Substitutions in a minibinder against a bacterial GIY-YIG nuclease family protein

The surface that the binder covered on this GIY-YIG nuclease family protein comprised an N-terminal helix, a second helix and the neighbouring loops. It mixed basic side chains with small polar residues and exposed nonpolar patches. All structures and binding effects described here were predicted by computation, and none was measured.

Target sequence: MNDRKDLIRAYKETVQPAGIYVVRNTAEGKLLLGASRNLPAGLNSQRAQLRFGGHRNHSLQADWNRLGEDAFTIEVYEELKPAAGSREVRQEDLEALLALLVADLRPWDERGYHTPPRPQP

Starting binder, a helical protein of 93 residues: SKEERREEVKKAVKFILALLELLEEQLGEDFSDEKEEIEEFLKAWDKGEVDDEEIREFAKRLVELIEENGIQNFPDDEAMQDNYEILEDFANQ

The two are predicted to dock like this:
């Protein structure tokens, strides 16, 4: 009894990796990037959403349903470490990294599931 | 409608079940009792054997399970937040 509580407490006190994950449709070359302050939990959220059929990205869900789970990978793309002297990665740093990767990879239309950027006036 | 809200709760319950299965794989934790309880409830639901009060009480238990197992084990993204709110809202109605 006490051993299980001690193990759960130790896990909760462990710093989990933060960073960017990717869901890849390997059959069609499409991807979805996302950020998470807890990458293991973020990967689990993506897989759980897809498995029960309620993923928030409807295009991704439709492709998953059509092609099957074996056509997809759900992986860490890039881990982000906290700044020197900090214990945690800041949310704005995760968002900035995600934005840079989206700008670089351009994962919309035939390349992925993100919404294309709006032209700036 | 009440039927749409019940279906949202059912989807939220299924999301939590899927997360527990993945957490067992990841952490080596044993959630067999919780999973069995959820699976039995979903079976009774599919047979039309649960009423709104039973669903409300079950939603309360799931909210407690999420809180007891800590936010760090569960995702903190919009999907988790939405499903948690669905369960909490129904539990308090």
């Amino acid at each position: 009894m006490n051993d299980r509580k001690d193990l759960i407490r130790a896990y909760k006190e462990t710093v989990q990796p933060a960073g960017i994950y990717v869901v890849r449709n390997t059959a069609e070359g499409k991807l979805l990037l996302g950020a998470s302050r807890n990458l293991p939990a973020g990967l689990n959220s993506q897989r759980a959403q897809l498995r029960f059929g309620g993923h928030r990205n409807h295009s991704l869900q439709a492709d998953w349903n059509r092609l099957g789970e074996d056509a997809f990978t759900i992986e860490v793309y890039e881990e982000l470490k906290p700044a020197a002297g900090s214990r945690e990665v800041r949310q704005e740093d995760l968002e900035a990294l995600l934005a840079l990767l989206v700008a670089d990879l351009r994962p919309w239309d035939e390349r992925g599931y993100h919404t294309p950027p709006r032209p700036q006036p | 409608s009440k039927e749409e809200r019940r279906e949202e709760v059912k989807k939220a319950v299924k999301f939590i079940l899927a997360l527990l299965e993945l957490l067992e794989e990841q952490l080596g934790e044993d959630f067999s009792d919780e999973k069995e309880e959820i699976e039995e409830f979903l079976k009774a639901w599919d047979k039309g054997e649960v009423d709104d009060e039973e669903i409300r009480e079950f939603a309360k238990r799931l909210v407690e399970l999420i809180e007891e197992n800590g936010i760090q084990n569960f995702p903190d993204d919009e999907a988790m937040q939405d499903n948690y709110e669905i369960l909490e809202d129904f539990a308090n109605q």

At the start, the binder's first helix lay against target Asn44, Ala48 and Phe52, while a loop and its fourth helix reached target Ser45 and Arg56. Each variant was made from, and compared with, the best design up to that point, called the parent. All substitutions were in the binder, and the other chain's residues are labelled as target.

Variant 1. Leu23→Glu/Glu29→Asp/Phe74→Trp/Ala79→Pro was predicted to be beneficial. Leu23, in the first helix, had only grazed target Asn44, whereas Glu23 formed a salt bridge with target Arg4, as did Asp29 in the following loop. Trp74 made little contact, and Pro79 rested on target Gln49 as alanine had. Binder Asn69 and Ile71 gained hydrogen bonds to target Lys12, though some packing was lost elsewhere. Acids facing a basic helix plausibly helped, but no substitution was isolated. This variant became the parent.

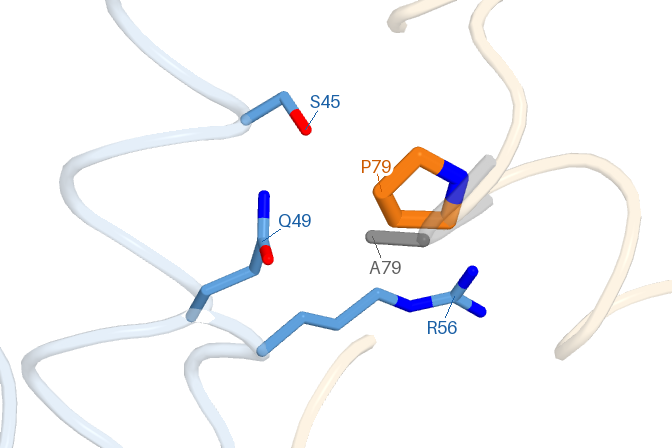
Ala79→Pro near target Ser45, Gln49 and Arg56, with the old side chain gray, the new one orange and target residues blue. In every panel, a dashed line is a polar contact in that particular model; some don't hold up in repeat predictions, and the text doesn't count them.

Variant 2. Ala18→Gly/Asp29→Ile/Gln72→Ile/Asp77→Pro was predicted to bind much more weakly, and no reliable complex was obtained. It removed the methyl group resting on target Ala48, the acid paired with target Arg4 and the loop side chain hydrogen-bonded to target Ser45. It also replaced the glutamine lying against target Ile8 and Tyr11. Any of these could have mattered, and the parent was kept.

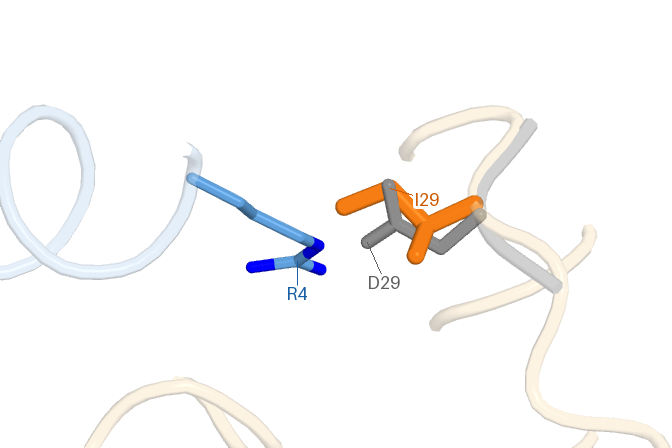
Asp29→Ile beside target Arg4, laid onto the parent's pose.

Variant 3. Asp77→Tyr was predicted to be strongly deleterious. The aspartate had hydrogen-bonded to target Ser45, and the variant had no well-defined placement. A large neutral ring was probably a poor substitute for a compact charged acceptor, and it was not carried forward.

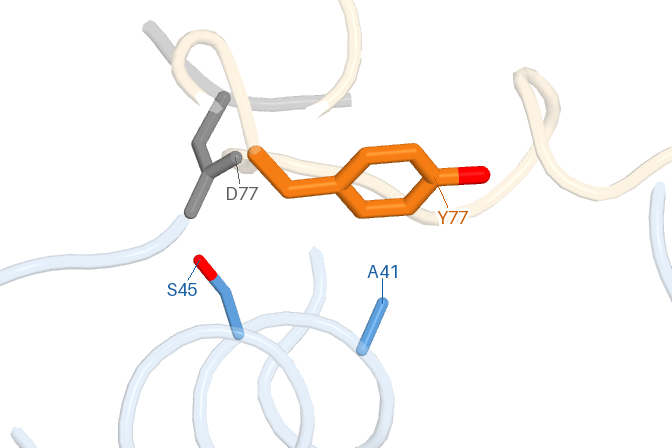
Asp77→Tyr near target Ala41 and Ser45, laid onto the parent's pose.

Variant 4. With Lys14→Arg/Phe15→His/Asp29→Ala/Asp82→Leu, the modelled interaction got much weaker. In the parent, Lys14 had touched target Phe52, Phe15 had covered target Ala48, Gln49 and Phe52, and the aspartates had paired with target Arg4 and Arg56. The variant found no dependable pose and was dropped, perhaps having suffered from both lost charge pairing and a more polar ring on a nonpolar patch.

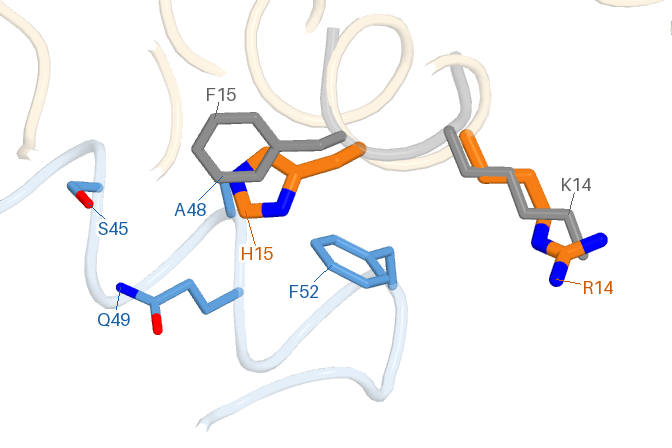
Phe15→His and Lys14→Arg near target Ala48, Gln49 and Phe52, laid onto the parent's pose.

Variant 5. Asp77→Asn was predicted to bind far more weakly and was discarded. Asparagine is about the size of aspartate and could in principle still hydrogen-bond to target Ser45, yet no convincing complex formed. Together with the tyrosine result, this suggested that the carboxylate itself mattered, as a stronger acceptor or as negative charge near a basic surface.

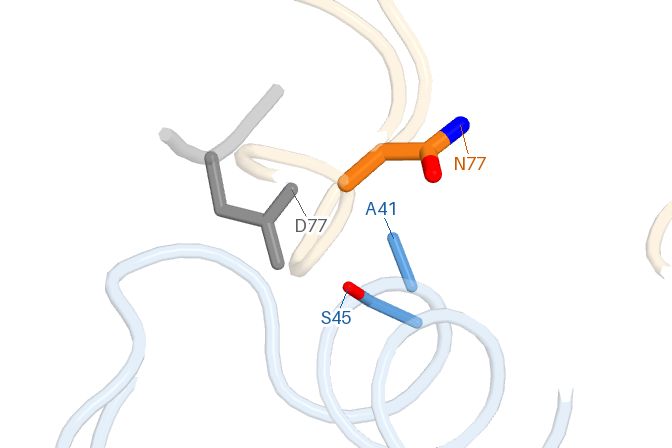
Asp77→Asn near target Ala41 and Ser45, laid onto the parent's pose.

Variant 6. Asp29→Asn/Gln72→Gly/Asp77→Lys/Asp82→Leu was predicted to be highly deleterious. It took away the acids that met target Arg4, Ser45 and Arg56, along with the side chain against target Ile8 and Tyr11. Its binding position was unresolved. Given the single substitutions at Asp77, the charge reversal there may have been enough. The parent stood.

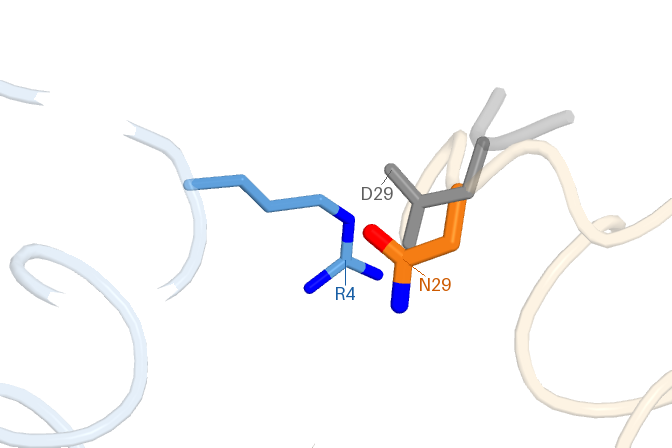
Asp29→Asn beside target Arg4, laid onto the parent's pose.

Variant 7. The modelled interaction weakened sharply with Leu19→Met/Glu23→Arg/Asp29→Phe/Glu68→Leu. Leu19 had sat on target Asn44 and Ala48, Glu23 and Asp29 had shared target Arg4, and Glu68 in the third helix had paired with target Lys5. Removing these acids and adding an arginine probably disfavored the basic N-terminal helix, although there was no trustworthy pose to confirm this. The variant was set aside.

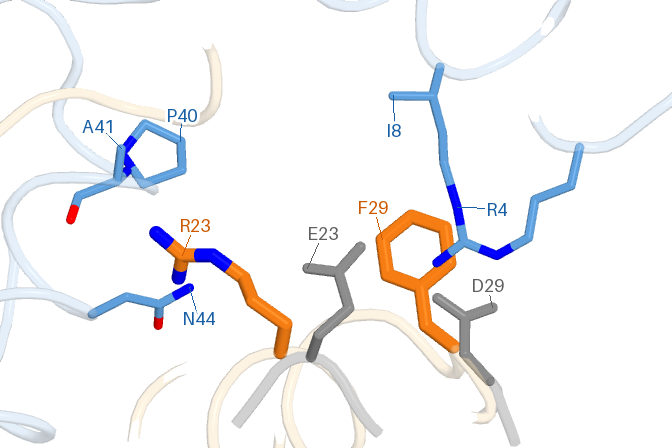
Asp29→Phe and Glu23→Arg near target Arg4, Ile8 and Asn44, laid onto the parent's pose.

Variant 8. Phe15→Trp was predicted to bind much more weakly. Phenylalanine had fitted against target Ala48, Gln49 and Phe52, while the tryptophan variant could not be placed with confidence. The larger indole may have crowded the contact between the helices, and Phe15 stayed in the parent.

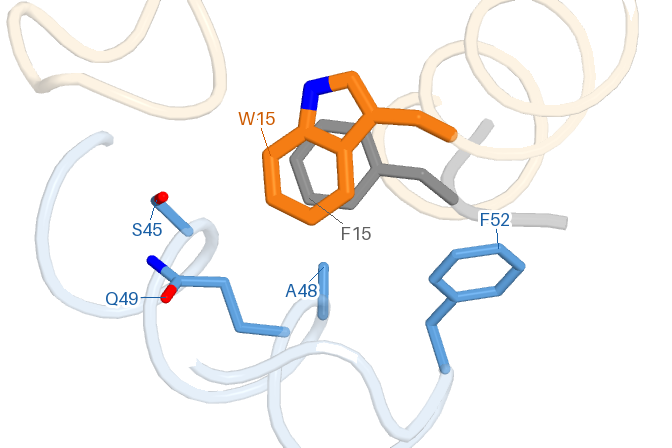
Phe15→Trp near target Ser45, Ala48, Gln49 and Phe52.

Variant 9. Lys14→Glu/Phe15→Leu/Val50→Ala/Pro79→Ala was predicted to bind more tightly. Glu14 and Leu15 kept their predecessors' partners around target Phe52, and position 50 remained without a lasting target contact. The restored Ala79 leaned on target Arg56, where proline had touched target Gln49. The binder shifted: Glu23 moved from target Arg4 to Lys12, Asp29 released target Arg4, and Leu27 settled on target Ile8 and Tyr11. A smaller side chain at 15 and more negative charge may have helped, but their effects were not separated. This became the parent.

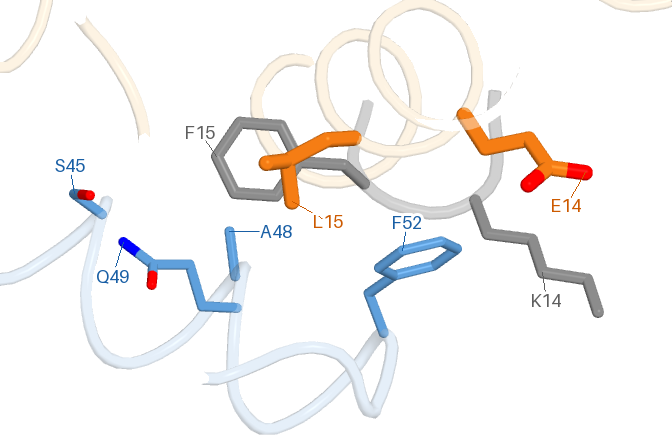
Phe15→Leu and Lys14→Glu near target Ala48, Gln49 and Phe52.

Variant 10. Leu19→Ile was predicted to be severely deleterious and was not retained. Leucine had rested on target Asn44 and Ala48, and its isomer gave no reliable complex. Isoleucine is similarly hydrophobic but branches nearer the backbone, so shape or helix preference was the likely cause.

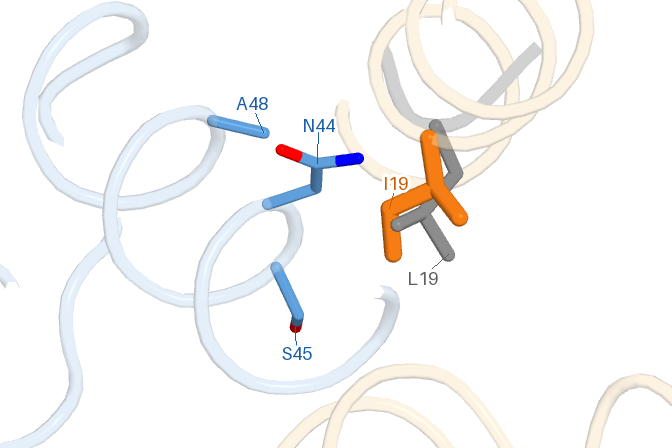
Leu19→Ile near target Asn44, Ser45 and Ala48.

Variant 11. Glu14→Gln/Leu22→Ile/Glu23→Ile/Asp30→Asn made the modelled interaction much weaker. It reshaped the leucine lying on target Asn44, Arg47 and Ala48 and removed the salt bridge to target Lys12. It also neutralized Glu14, beside target Phe52, and Asp30, which had a backbone hydrogen bond with target Lys5. No clear pose remained to distinguish lost charge from poorer packing, and the parent was kept.

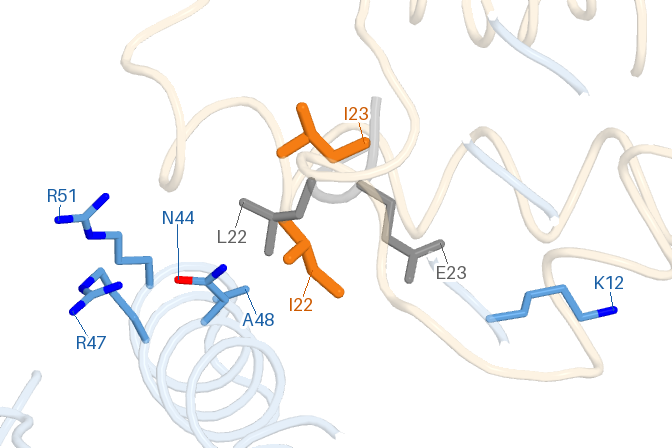
Leu22→Ile and Glu23→Ile near target Lys12, Asn44, Arg47 and Ala48.

Variant 12. Leu22→Glu was predicted to bind far more weakly and was dropped. Leucine had packed against target Asn44, Arg47 and Ala48, and the variant had no settled position. Despite the nearby arginine, this site appeared to need nonpolar packing, and a partly buried carboxylate would have been costly to strip of water.

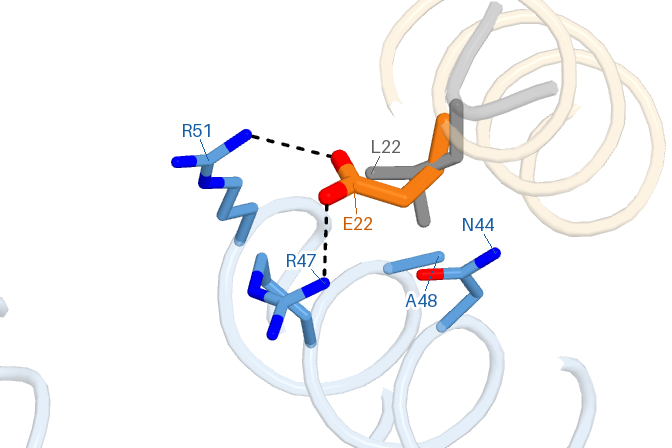
Leu22→Glu near target Asn44, Arg47, Ala48 and Arg51.

Variant 13. Glu23→Asp/Glu25→Leu/Asn73→Val/Glu78→Lys was predicted to be strongly deleterious. It shortened the acid reaching target Lys12, removed the one paired with target Arg51 and put a positive charge near target Arg56. Asn73 had only brushed target Lys12, Asn38 and Ala41. Poorer charge matching was a plausible cause, but the complex was too uncertain to inspect. The parent was unchanged.

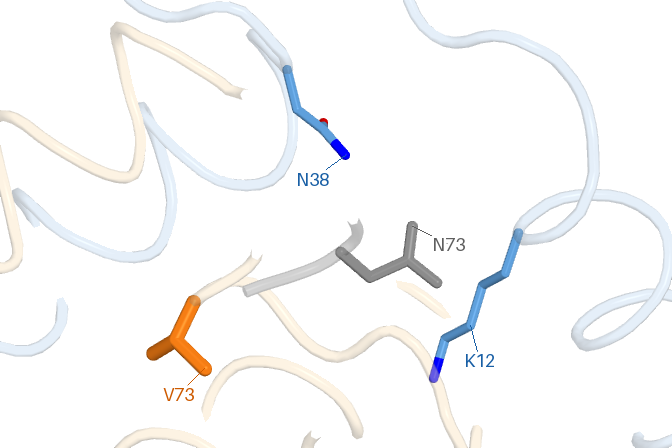
Asn73→Val near target Lys12 and Asn38, laid onto the parent's pose.

Variant 14. Leu22→Tyr/Asp30→Gln/Asn73→Tyr/Asp76→Trp was predicted to bind much more weakly. In the parent's loop, Asp76 had hydrogen-bonded to target Ser36 and the backbone of target Arg37, which tryptophan was unlikely to reproduce. Tyrosines may also have crowded the Leu22 site on target Ala48 or the light Asn73 contact, and the acid near target Lys5 was gone. The variant lacked a credible pose and went no further.

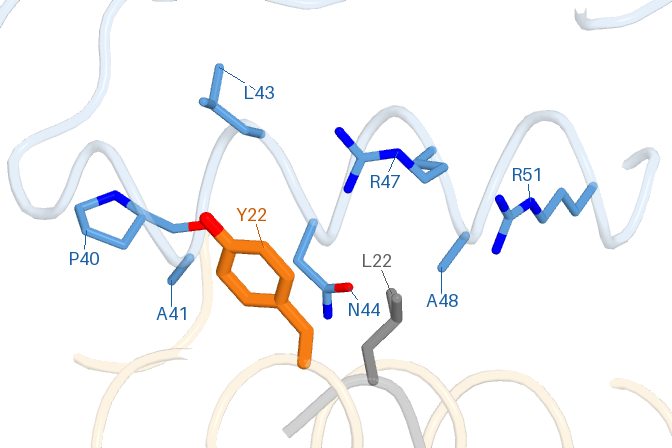
Leu22→Tyr near target Asn44, Arg47, Ala48 and Arg51.

Variant 15. With Lys11→Ile/Glu25→Ala/Leu27→Met/Glu78→Arg, the modelled interaction became far weaker. Lys11 had lain on target Phe52, and Leu27 on target Ile8 and Tyr11. As in variant 13, the salt bridge to target Arg51 was removed and a base was placed near target Arg56, but neither was tested alone. No dependable complex emerged, and the parent remained.

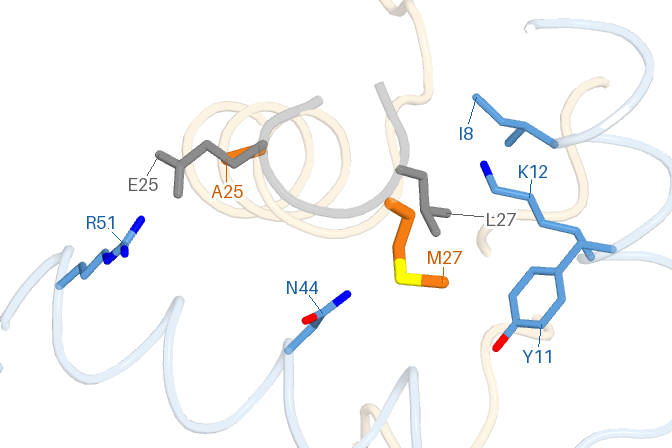
Leu27→Met and Glu25→Ala near target Ile8, Tyr11 and Arg51, laid onto the parent's pose.

Variant 16. Asp29→Glu was predicted to be beneficial. Aspartate had paired with target Lys5 and Lys12 and touched target Ile8. Glutamate, the starting residue, gave up target Lys5 but kept the others, while binder Asn69 gained packing on target Lys12. The longer acid may have suited the shifted pose, though the contacts did not fully explain the gain. This variant became the parent.

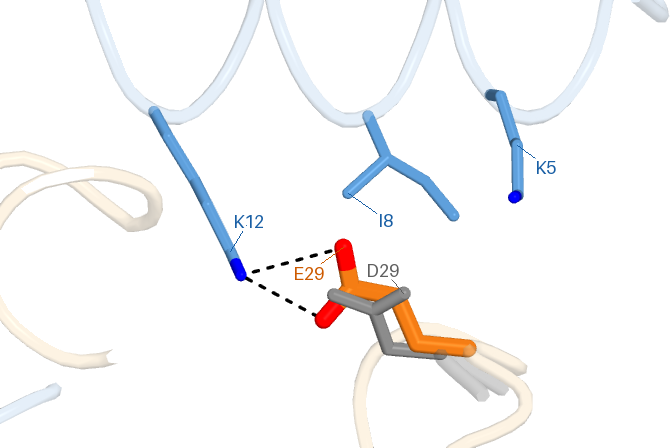
Asp29→Glu near target Lys5, Ile8 and Lys12.

Variant 17. Ala18→Ser/Glu23→Gln/Glu25→Phe/Gln72→Val was predicted to be highly deleterious. It put a hydroxyl against target Ala48 and removed the acids paired with target Lys12 and Arg51. Gln72 had met target Asn38 through a backbone hydrogen bond, which valine need not have broken. The lost salt bridges were therefore likelier suspects, but the variant's placement was uncertain. It was not carried forward.

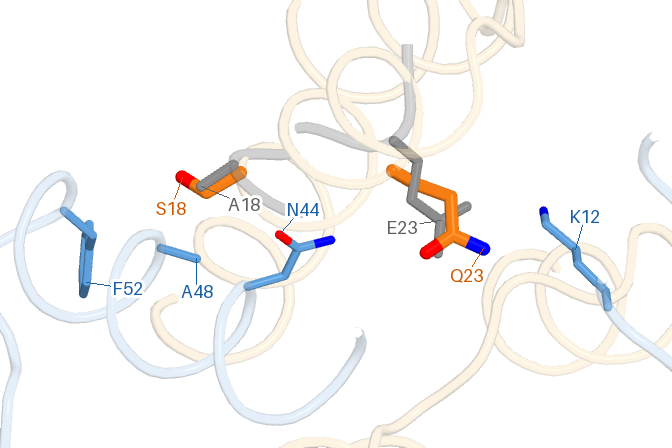
Ala18→Ser and Glu23→Gln near target Lys12 and Ala48, laid onto the parent's pose.

Variant 18. Ala18→Phe was predicted to bind more tightly. Alanine had reached only target Ala48, whereas the ring also covered target Arg51 and Phe52, and binder Leu15 gained packing on target Ala48. Leu27 lost its contacts with target Arg4 and Ile8. The added aromatic packing apparently outweighed that loss, and the substitution was kept.

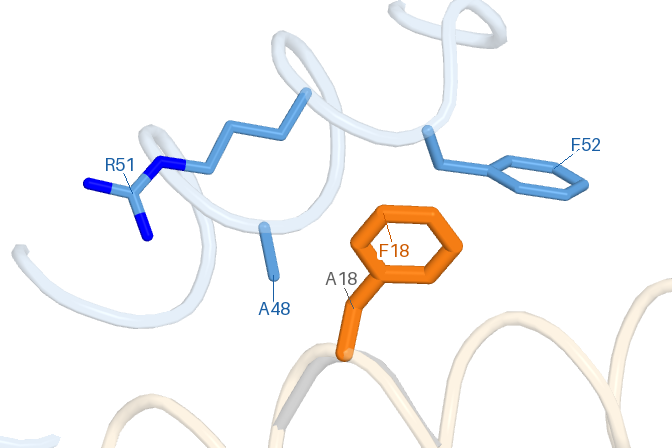
Ala18→Phe near target Ala48, Arg51 and Phe52.

Variant 18 was the best design overall. It was predicted to bind far more tightly than the start, with a confidently modelled interface, and it carried Lys14→Glu/Phe15→Leu/Ala18→Phe/Leu23→Glu/Val50→Ala/Phe74→Trp.

Final binder: SKEERREEVKKAVELILFLLELEEEQLGEDFSDEKEEIEEFLKAWDKGEADDEEIREFAKRLVELIEENGIQNWPDDEAMQDNYEILEDFANQ

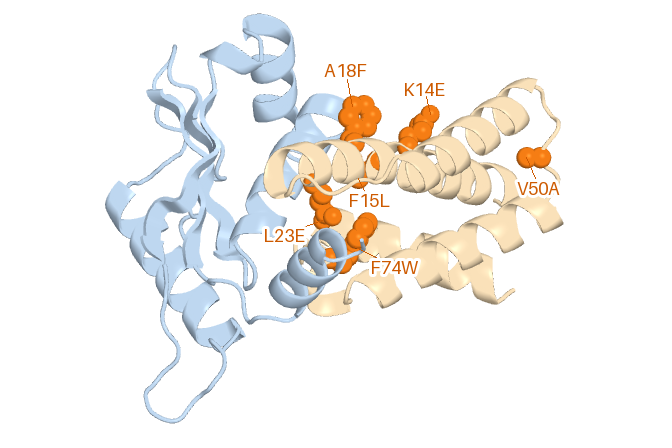
The final complex, with the target pale blue, the binder pale orange and side chains that differ from the start as orange spheres.

The predictions favored a closely fitted nonpolar core on the binder's first helix, with Leu15, Phe18, Leu19 and Leu22 around target Ala48 and extending to target Asn44 and Phe52. Position 18 had room for an aromatic ring. Tryptophan at 15, isoleucine at 19 and glutamate at 22 were each strongly disfavored on their own.

Around that core, the predictions favored acids facing the target's bases: Glu23 and Glu29 at target Lys12, Glu25 at target Arg51, and Asp82 at target Arg56. Most of this evidence came from combined substitutions, although glutamate was directly preferred over aspartate at 29 in the later pose. In the loop before the fourth helix, Asp76 bonded to target Ser36 and Arg37, and Asp77 to target Ser45 and Gln49. Asp77 had the clearest support, since even asparagine could not replace it. Overall, the predictions favored keeping these carboxylates and avoiding added positive charge, polar groups in the core and bulky residues in that acidic stretch of loop.